Side-chain substitutions in an antibody Fv against a BON domain-containing protein

The target is a BON domain-containing protein from the Pseudomonas syringae group, possibly a single domain of it, with the sequence: MGLDNLLVIRSKVDIQDIKRLIEEALARSSELDPTRIRICADGDQVKLEGTVHRWRERKAVEHIAWAVPGVKHVENHLLIT

The starting antibody Fv has the sequence: VH: EVQLQESGPGLVKPSETLSLTCTVSGFSVTSYLISWVRQPPGKGLEWLGVMFVLGDAHYNSVFKSRLTISKDNSKNQVSLKLSSVTAADTAVYYCARINSDSLYLDYWGQGTLVTVSS VL: DIVLTQSPDSLAVSLGERATINCRASESLDDDGVKLLHWFQQKPGQPPKLLIYRASERASGIPDRFSGSGSRTDFTLTISSLQAEDVAVYYCHQTINVQQTFGGGTKVEIK

Predicted structure:
């Protein structure tokens, strides 16, 4: 197993880490319901959709996503329920 | 230039399925939510549902048992199917885009009339 | 579902005079200082067109004679000086809930 294989493995884990890190950060928030929020991470781009209960929660979820290392773009598609 | 265009049969027989397609240009269905809204002749606007960018849909609870919204990202299209139609489903059907910053419907198609008649 | 009740159902106004349209919601449409109530204009044979969003913000290209106000459950669309091209049906619309709803509409005509 060469260095190329190790770099590919680390790169793939780094991509998967973005979604997981956002999910973990959402789970730590007492004001958000992460079961209603869907996260799609494609490289350094993140899409958020689903529902939140209040207007400001849309921005809170967006800020959590932006705070994760490696995120370069966030699309906020959350609606309010 | 942002455009939405509804298409489909103008006449549908009772008990059959109404099927419509919204084709969009100037933006992508992978970046904007699309809603369906209908308007019976001489009456008001009725929201039917929304298609999310990742392929989930949310429906008006009144229509949920008869309604399916789907998308085809490669054709830049969102489709509507309403089963078991009656004369009450005669309406102009619109697709419209949701503005991400304020959640209002910012661009609408021209609409297409669907008549349910034997 | 949130019911939006518009009044009046129809309104006849002389050119150059003020038209006032009301929308009452069955629940508050305020959320953290944001008013998720929008106004649309629909001319005969055309799709609806956005006029006002968030109760009071004019959409791009909308003339100054259109204004919106209100909060919580009571909202108003005002046309300060009615023009011939303003003959239309006006609808309020809420997006505070994913189960979105529209008002029943108000038809504005020239007296």
């Amino acid at each position: 197993m060469g260095l190329d294989n190790l770099l590919v493995i680390r790169s793939k884990v780094d991509i998967q880490d973005i979604k997981r890190l956002i999910e973990e950060a959402l789970a730590r928030s007492s004001e958000l319901d992460p079961t209603r929020i869907r996260i799609c991470a494609d490289g350094d781009q993140v899409k958020l959709e689903g529902t939140v209960h209040r207007w400001r929660e849309r921005k809170a979820v967006e800020h959590i996503a932006w705070a994760v290392p490696g995120v370069k773009h966030v699309e906020n598609h959350l609606l309010i329920t | 230039e942002v455009q939405l265009q509804e298409s489909g049969p103008g006449l549908v027989k009772p008990s059959e399925t109404l099927s419509l397609t919204c084709t969009v240009s100037g933006f992508s269905v992978t970046s904007y939510l699309i809603s369906w809204v209908r308007q019976p002749p001489g009456k008001g606007l009725e929201w039917l549902g929304v298609m999310f960018v990742l392929g989930d849909a949310h429906y008006n609870s009144v229509f949920k048992s008869r309604l399916t919204i789907s998308k085809d990202n490669s054709k830049n299209q969102v489709s509507l199917k309403l089963s078991s139609v009656t004369a009450a489903d005669t309406a102009v059907y619109y697709c419209a885009r949701i503005n991400s910053d304020s959640l209002y419907l910012d661009y609408w198609g021209q609409g297409t009339l669907v008549t349910v008649s034997s | 579902d949130i019911v939006l009740t518009q009044s009046p159902d129809s309104l006849a106004v002389s050119l150059g005079e003020r038209a006032t349209i009301n929308c009452r919601a069955s629940e508050s449409l305020d959320d953290d200082g944001v008013k998720l109530l929008h106004w649309f204009q629909q001319k005969p044979g055309q799709p609806p067109k956005l006029l006002i969003y968030r109760a009071s913000e004019r959409a791009s290209g909308i003339p100054d004679r259109f204004s919106g106000s209100g909060s919580r459950t009571d909202f108003t669309l005002t046309i300060s000086s009615l023009q011939a091209e303003d003959v239309a049906v006006y609808y309020c619309h809420q997006t505070i809930n994913v189960q979105q709803t529209f008002g029943g509409g108000t038809k504005v005509e020239i007296k």

The site spans strand residues R38 to C40 and K47 to E49, a loop and helix carrying R54, W55, R56 and R58, and the terminal stretch from E75 to T81. In the starting design, CDR-H1 and CDR-H2 lie against the strands and reach H77 and L79, while CDR-H3 sits between the helix and the terminal loop. CDR-L1 meets R54 to R56, and CDR-L3 runs along the end of the target chain.

Antibody residues are marked VH or VL and numbered sequentially along each chain; unmarked residues belong to the target. All structures and effects described here come from computational prediction and assessment of the interface, not from measurement. Each variant is made from the running best, initially the starting design, and compared with it.

The first variant is VH L33I + S100Y. VH L33 rests on H77 and L79, and VH S100 makes a backbone hydrogen bond with R58. Predicted affinity is lower. The tyrosine keeps that bond and reaches H77, but the isoleucine touches only L79. Nearby, VH F52 leaves E49 and G50, and VH V53 loses its backbone bond to E49. The pair seems to loosen CDR-H2, though neither substitution can be blamed alone.

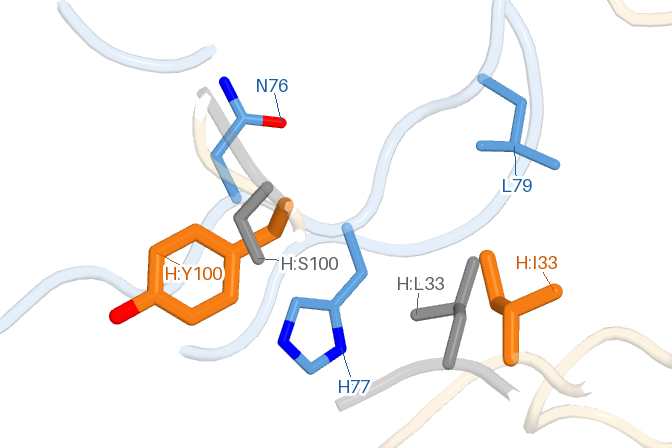
VH L33I + S100Y near N76, H77 and L79, with old side chains in gray, new ones in orange and target residues in blue. Each close-up shows one of several predicted models, with close polar atoms joined by dashes; a bond that most other predictions lack is treated as absent in the text.

VL D31E lengthens an aspartate that lies against R54 and W55, forming a salt bridge with the former and a hydrogen bond to the backbone of the latter. The variant has lower predicted affinity. Glutamate retains the salt bridge but not the hydrogen bond, while VL D32 loses its own bridge to R54 and VH L103 parts from I80. The extra methylene probably carries the carboxylate beyond the reach of the W55 backbone.

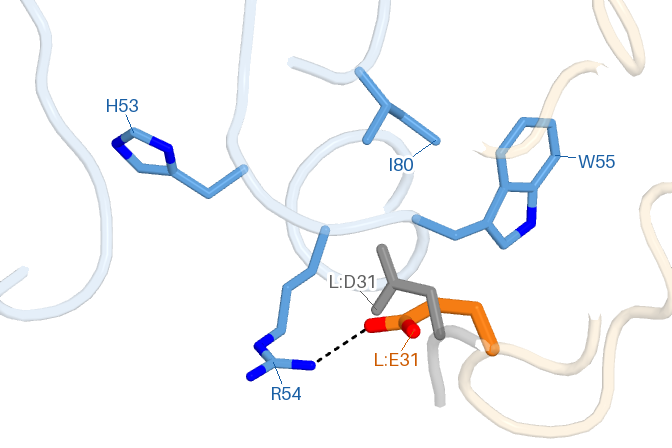
VL D31E beside H53, R54, W55 and I80.

In VH S31P + L33E, proline replaces a serine that only grazes E75 and H77, and glutamate replaces the leucine on H77 and L79. Predicted affinity falls sharply, and no reliable binding arrangement emerges. A charge against L79 could be costly, as could a proline constraining CDR-H1, but the two effects cannot be separated.

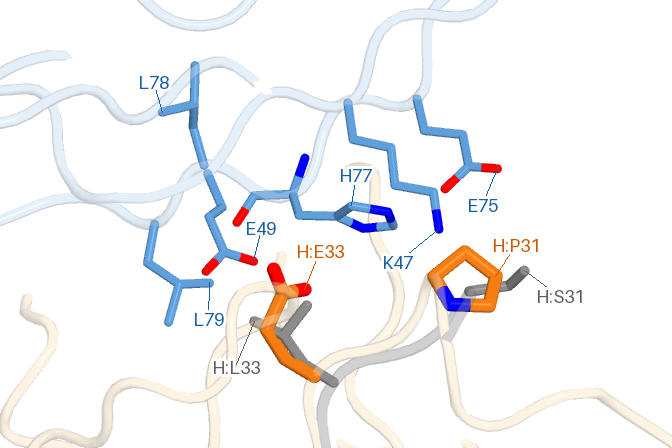
VH S31P + L33E overlaid on the earlier design's pose, with K47, E49, E75, H77, L78 and L79.

VH L103R alters the CDR-H3 leucine that nestles among W55, R58, L79 and I80. Here too predicted affinity is much lower, and the Fv cannot be placed with confidence. Arginine would bring a long, charged side chain into a largely nonpolar recess next to the positive R58, which plausibly explains the loss.

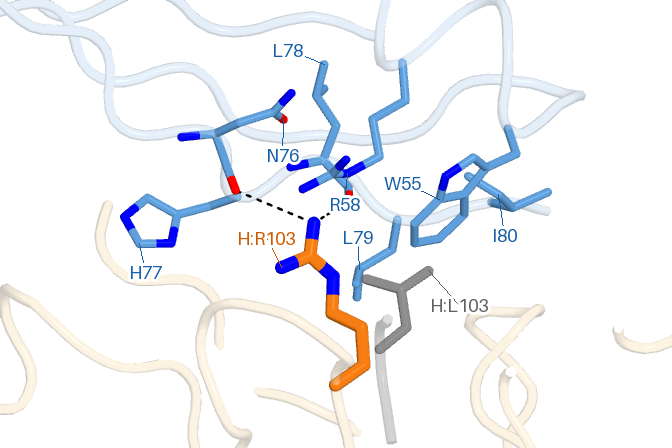
VH L103R among W55, R58 and residues N76 to I80.

The next variant combines VH L54F + VL I96V. The leucine lies over R38, C40 and E49, with backbone hydrogen bonds to R38 and E49, while the isoleucine brushes I80 and T81. Predicted affinity is essentially unchanged. Phenylalanine extends the contact to I39 and K47 but gives up the bond to R38. The valine only skims I80, and VL N97 leaves T81. Small gains and losses may cancel.

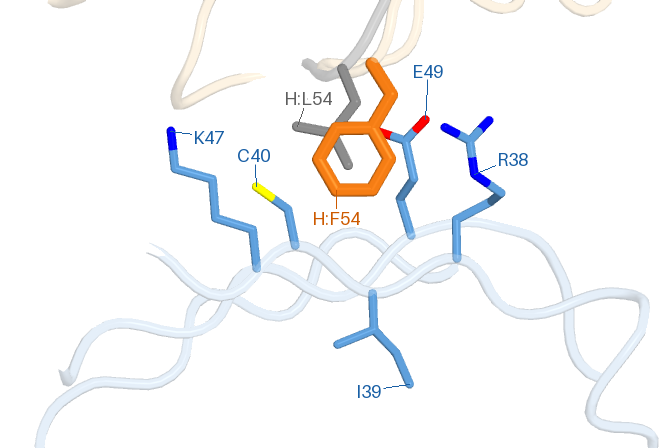
VH L54F against R38, I39, C40, K47 and E49.

VH L54N puts a polar amide in place of the same leucine over R38, C40 and E49, and predicted affinity drops. Asparagine keeps the backbone bond to E49 but lies against R38 alone. Farther away, VL D32 loses its links to R54 and R56, although VH S31 gains a backbone bond to H77. The strand surface appears to need the nonpolar cover that asparagine cannot supply.

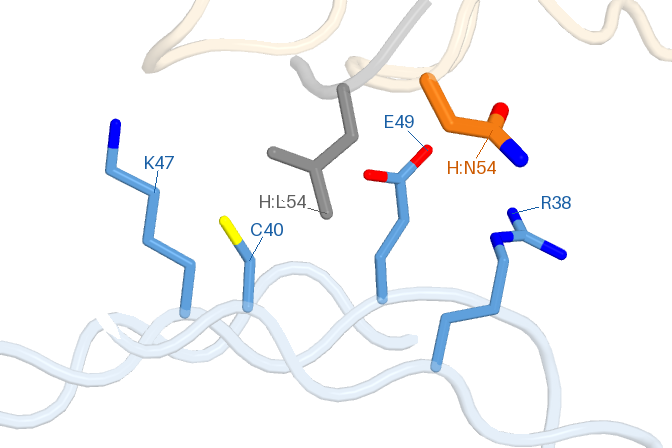
VH L54N with R38, C40, K47 and E49.

VH V50R + F52Y changes a valine at the fringe of L79 and a phenylalanine lying across E49, G50 and L79. The result is far lower predicted affinity, with no dependable model of the complex. Either a bulky charge beside L79 or an added hydroxyl on a closely fitted ring might disrupt the interface.

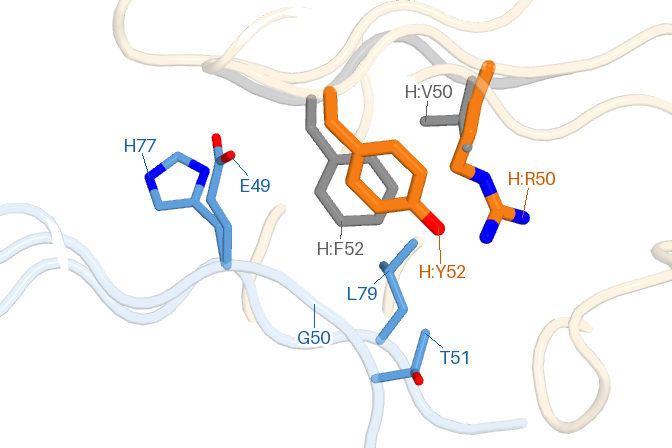
VH V50R + F52Y near E49, G50, T51, H77 and L79.

VH T30W enlarges a threonine whose contact with the target is a backbone hydrogen bond to K47. Predicted affinity is higher, and the variant becomes the running best. Tryptophan preserves the bond and adds packing against K47, although VH L103 loses touch with R58. The likely benefit is that the broad indole ring covers the hydrocarbon part of the lysine side chain.

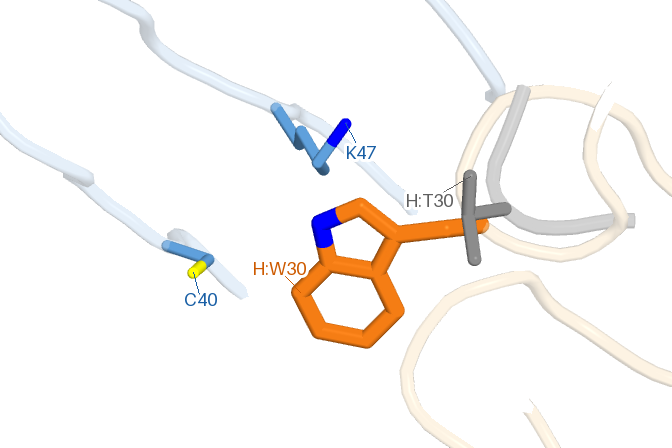
VH T30W beside C40 and K47.

With the tryptophan in place, VH L54F is tested alone, replacing the leucine on R38, C40 and E49. Predicted affinity stays about level. The ring again reaches I39 and K47 and keeps the backbone bond to E49, with no other contacts changing. The site evidently has room for an aromatic group, but the contacts do not explain why wider coverage brings no gain.

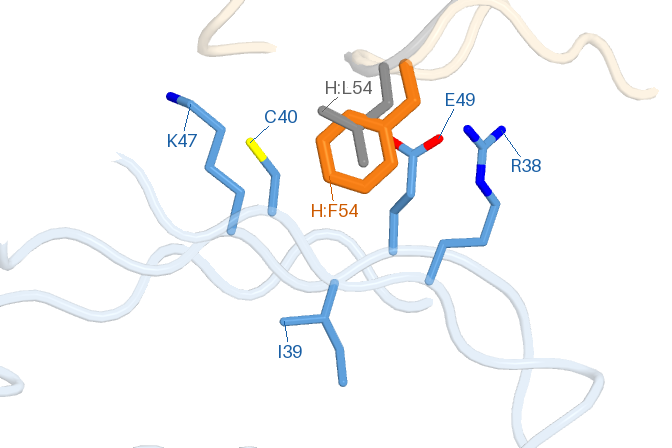
VH L54F over R38, I39, C40, K47 and E49.

VL D31S shortens and neutralizes the aspartate that pairs with R54 and bonds to the W55 backbone. This raises predicted affinity, and the running best now carries both VH T30W and VL D31S. Serine gives up the salt bridge and the packing but holds the hydrogen bond. VL D32 also bonds to the W55 backbone, VH D56 settles against R38, and VH L103 trades L79 for R58. Taken with the glutamate result, this suggests that a short side chain able to reach the backbone matters more than charge.

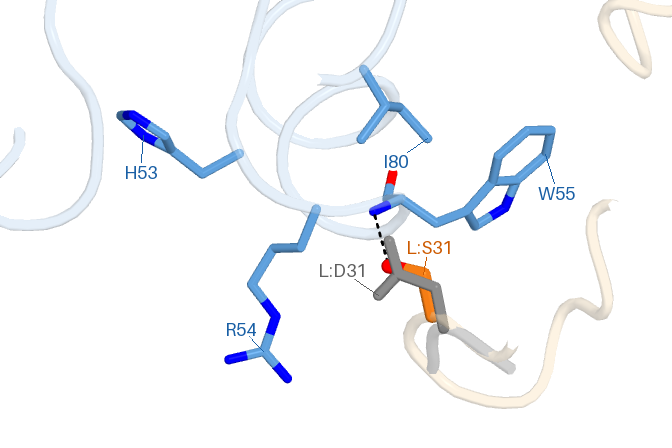
VL D31S next to H53, R54, W55 and I80.

VL S31T adds a methyl group to that serine, whose contact is the bond to the W55 backbone. There is no appreciable change in predicted affinity, so serine stays. Threonine keeps the bond and leans on W55, while VL V98 gains T81 and VH L103 loses R58. Either small hydroxyl side chain seems to serve.

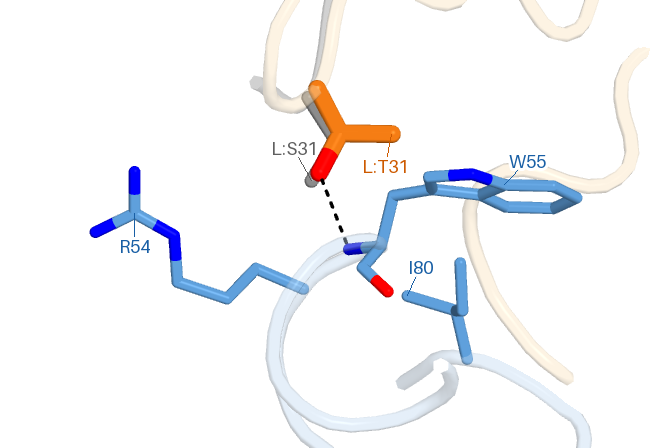
VL S31T with R54, W55 and I80.

VH L33G removes the side chain that rests on H77 and L79. Predicted affinity is much lower, and the complex no longer has a credible predicted arrangement. Because this substitution is made alone, it shows that the design depends on the leucine. Glycine probably leaves a gap over both target residues and may also make the loop more flexible.

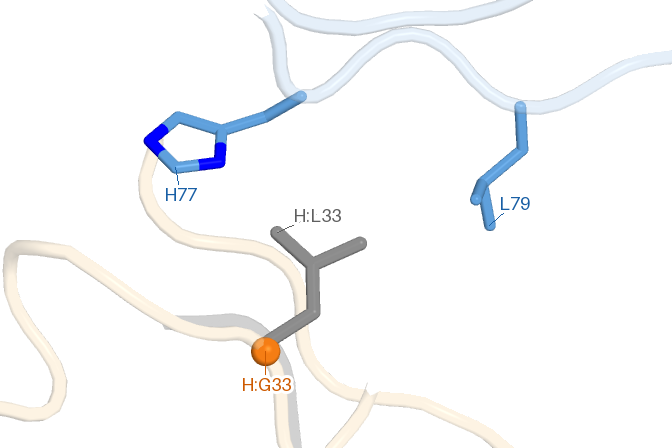
VH L33G superimposed on the earlier design's pose, with H77 and L79.

VH L54M + L103I changes two leucines. In the running best, the first touches C40 and E49, and the second W55, R58 and I80. Predicted affinity rises, and both substitutions are carried forward. Methionine spreads across R38, I39, C40, K47 and E49, keeping the backbone bond to E49. Isoleucine holds W55 and I80 and exchanges R58 for L79, while VH S100 now touches and hydrogen bonds to H77. A closer nonpolar fit is plausible at either site, but credit belongs to the pair, especially as phenylalanine covered the same strand residues without benefit.

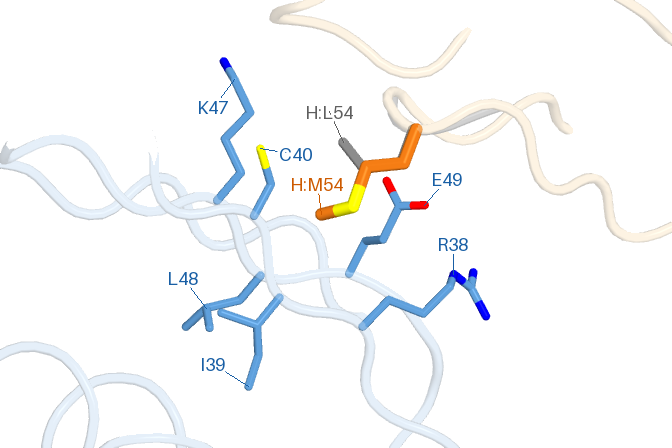
VH L54M across R38, I39, C40, K47, L48 and E49.

VH I103V + VL S31L trims the isoleucine on W55, L79 and I80 and replaces the serine bonded to the W55 backbone. The outcome is a large fall in predicted affinity. Valine reaches only L79, and leucine touches R54, W55 and I80 but has no side-chain group for the hydrogen bond. VH S100 also leaves H77, and VH M54 leaves K47. An underfilled recess and the missing bond may both contribute.

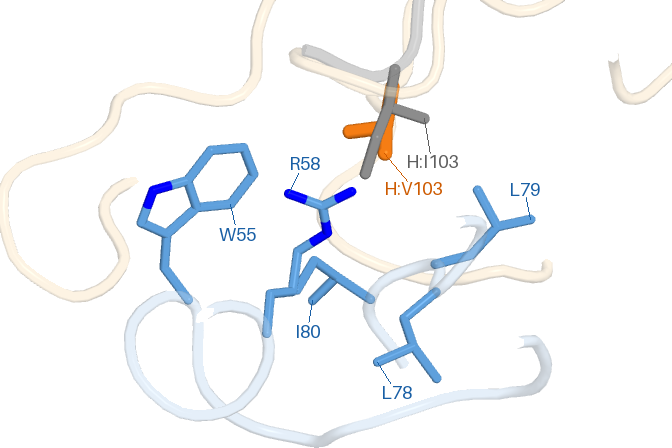
VH I103V with W55, R58, L78, L79 and I80.

VH I103M exchanges the same isoleucine, set against W55, L79 and I80, for an unbranched side chain. Predicted affinity is lower. Methionine keeps L79 and I80 but meets R58 instead of W55. VH S100 again loses H77, VH W30 loses a contact with C40, and VH D56 comes near the like-charged E49. Nonpolar character alone appears insufficient here without a shape that also reaches W55.

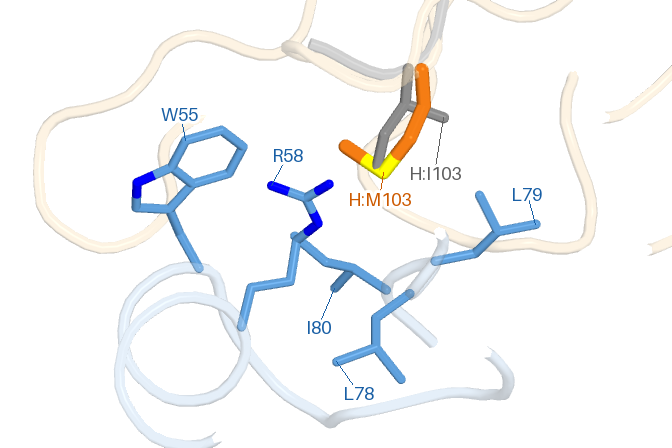
VH I103M amid W55, R58, L78, L79 and I80.

VL V34E introduces a charge in place of a valine that lies against W55. Predicted affinity hardly moves, and valine is retained. Glutamate still touches W55, although VH I103 loses I80. The position may be exposed enough for the carboxylate to stay in water while its methylene groups meet the ring.

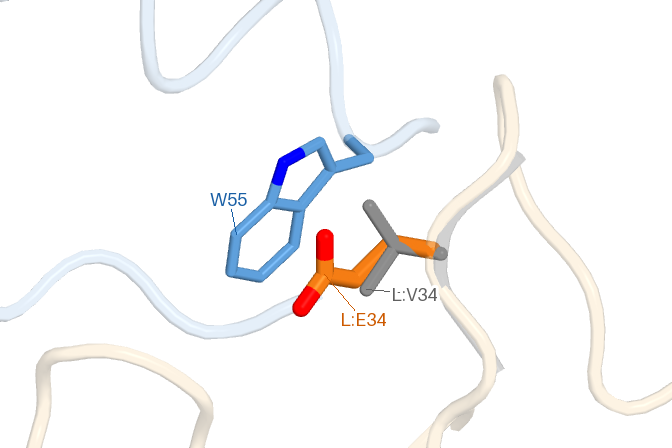
VL V34E beside W55.

The best design overall carries VH T30W + L54M + L103I and VL D31S. Its interface is confidently modelled, and its predicted affinity is far higher than that of the starting design.

Its sequence is: VH: EVQLQESGPGLVKPSETLSLTCTVSGFSVWSYLISWVRQPPGKGLEWLGVMFVMGDAHYNSVFKSRLTISKDNSKNQVSLKLSSVTAADTAVYYCARINSDSIYLDYWGQGTLVTVSS VL: DIVLTQSPDSLAVSLGERATINCRASESLDSDGVKLLHWFQQKPGQPPKLLIYRASERASGIPDRFSGSGSRTDFTLTISSLQAEDVAVYYCHQTINVQQTFGGGTKVEIK

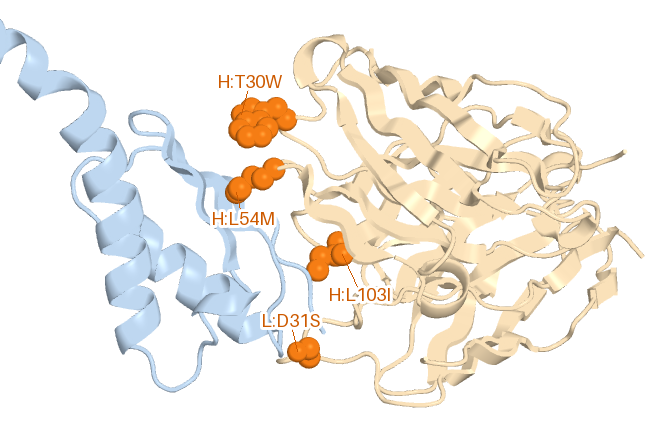
The final complex, with the target in pale blue, the Fv in pale orange and the side chains that differ from the start as orange spheres.

Against this target, the predictions favor a nonpolar center around H77, L79, I80 and W55. Leucine suits VH 33, and VH 103 prefers leucine or isoleucine, long enough to span the space between W55 and the terminal loop. VH F52 also covers L79, though it was never changed alone. On the strands, the predictions favor tryptophan at VH 30 against K47 and C40, and a sizable nonpolar residue at VH 54, with methionine in the best design. At VL 31 they favor a small hydroxyl side chain that bonds to the W55 backbone. The salt bridges from VH D56 to R38 and from VL D32 to R54 persist in the best design, as do backbone bonds to K47, E49, R58 and I80, while VL 34 tolerates valine or glutamate.

The predictions argue against removing the side chain at VH 33, placing arginine or methionine at VH 103, putting asparagine at VH 54, and using a side chain at VL 31 that forfeits the backbone bond. Every variant that brings a charge next to L79 has much lower predicted affinity, although only VH L103R does so in isolation.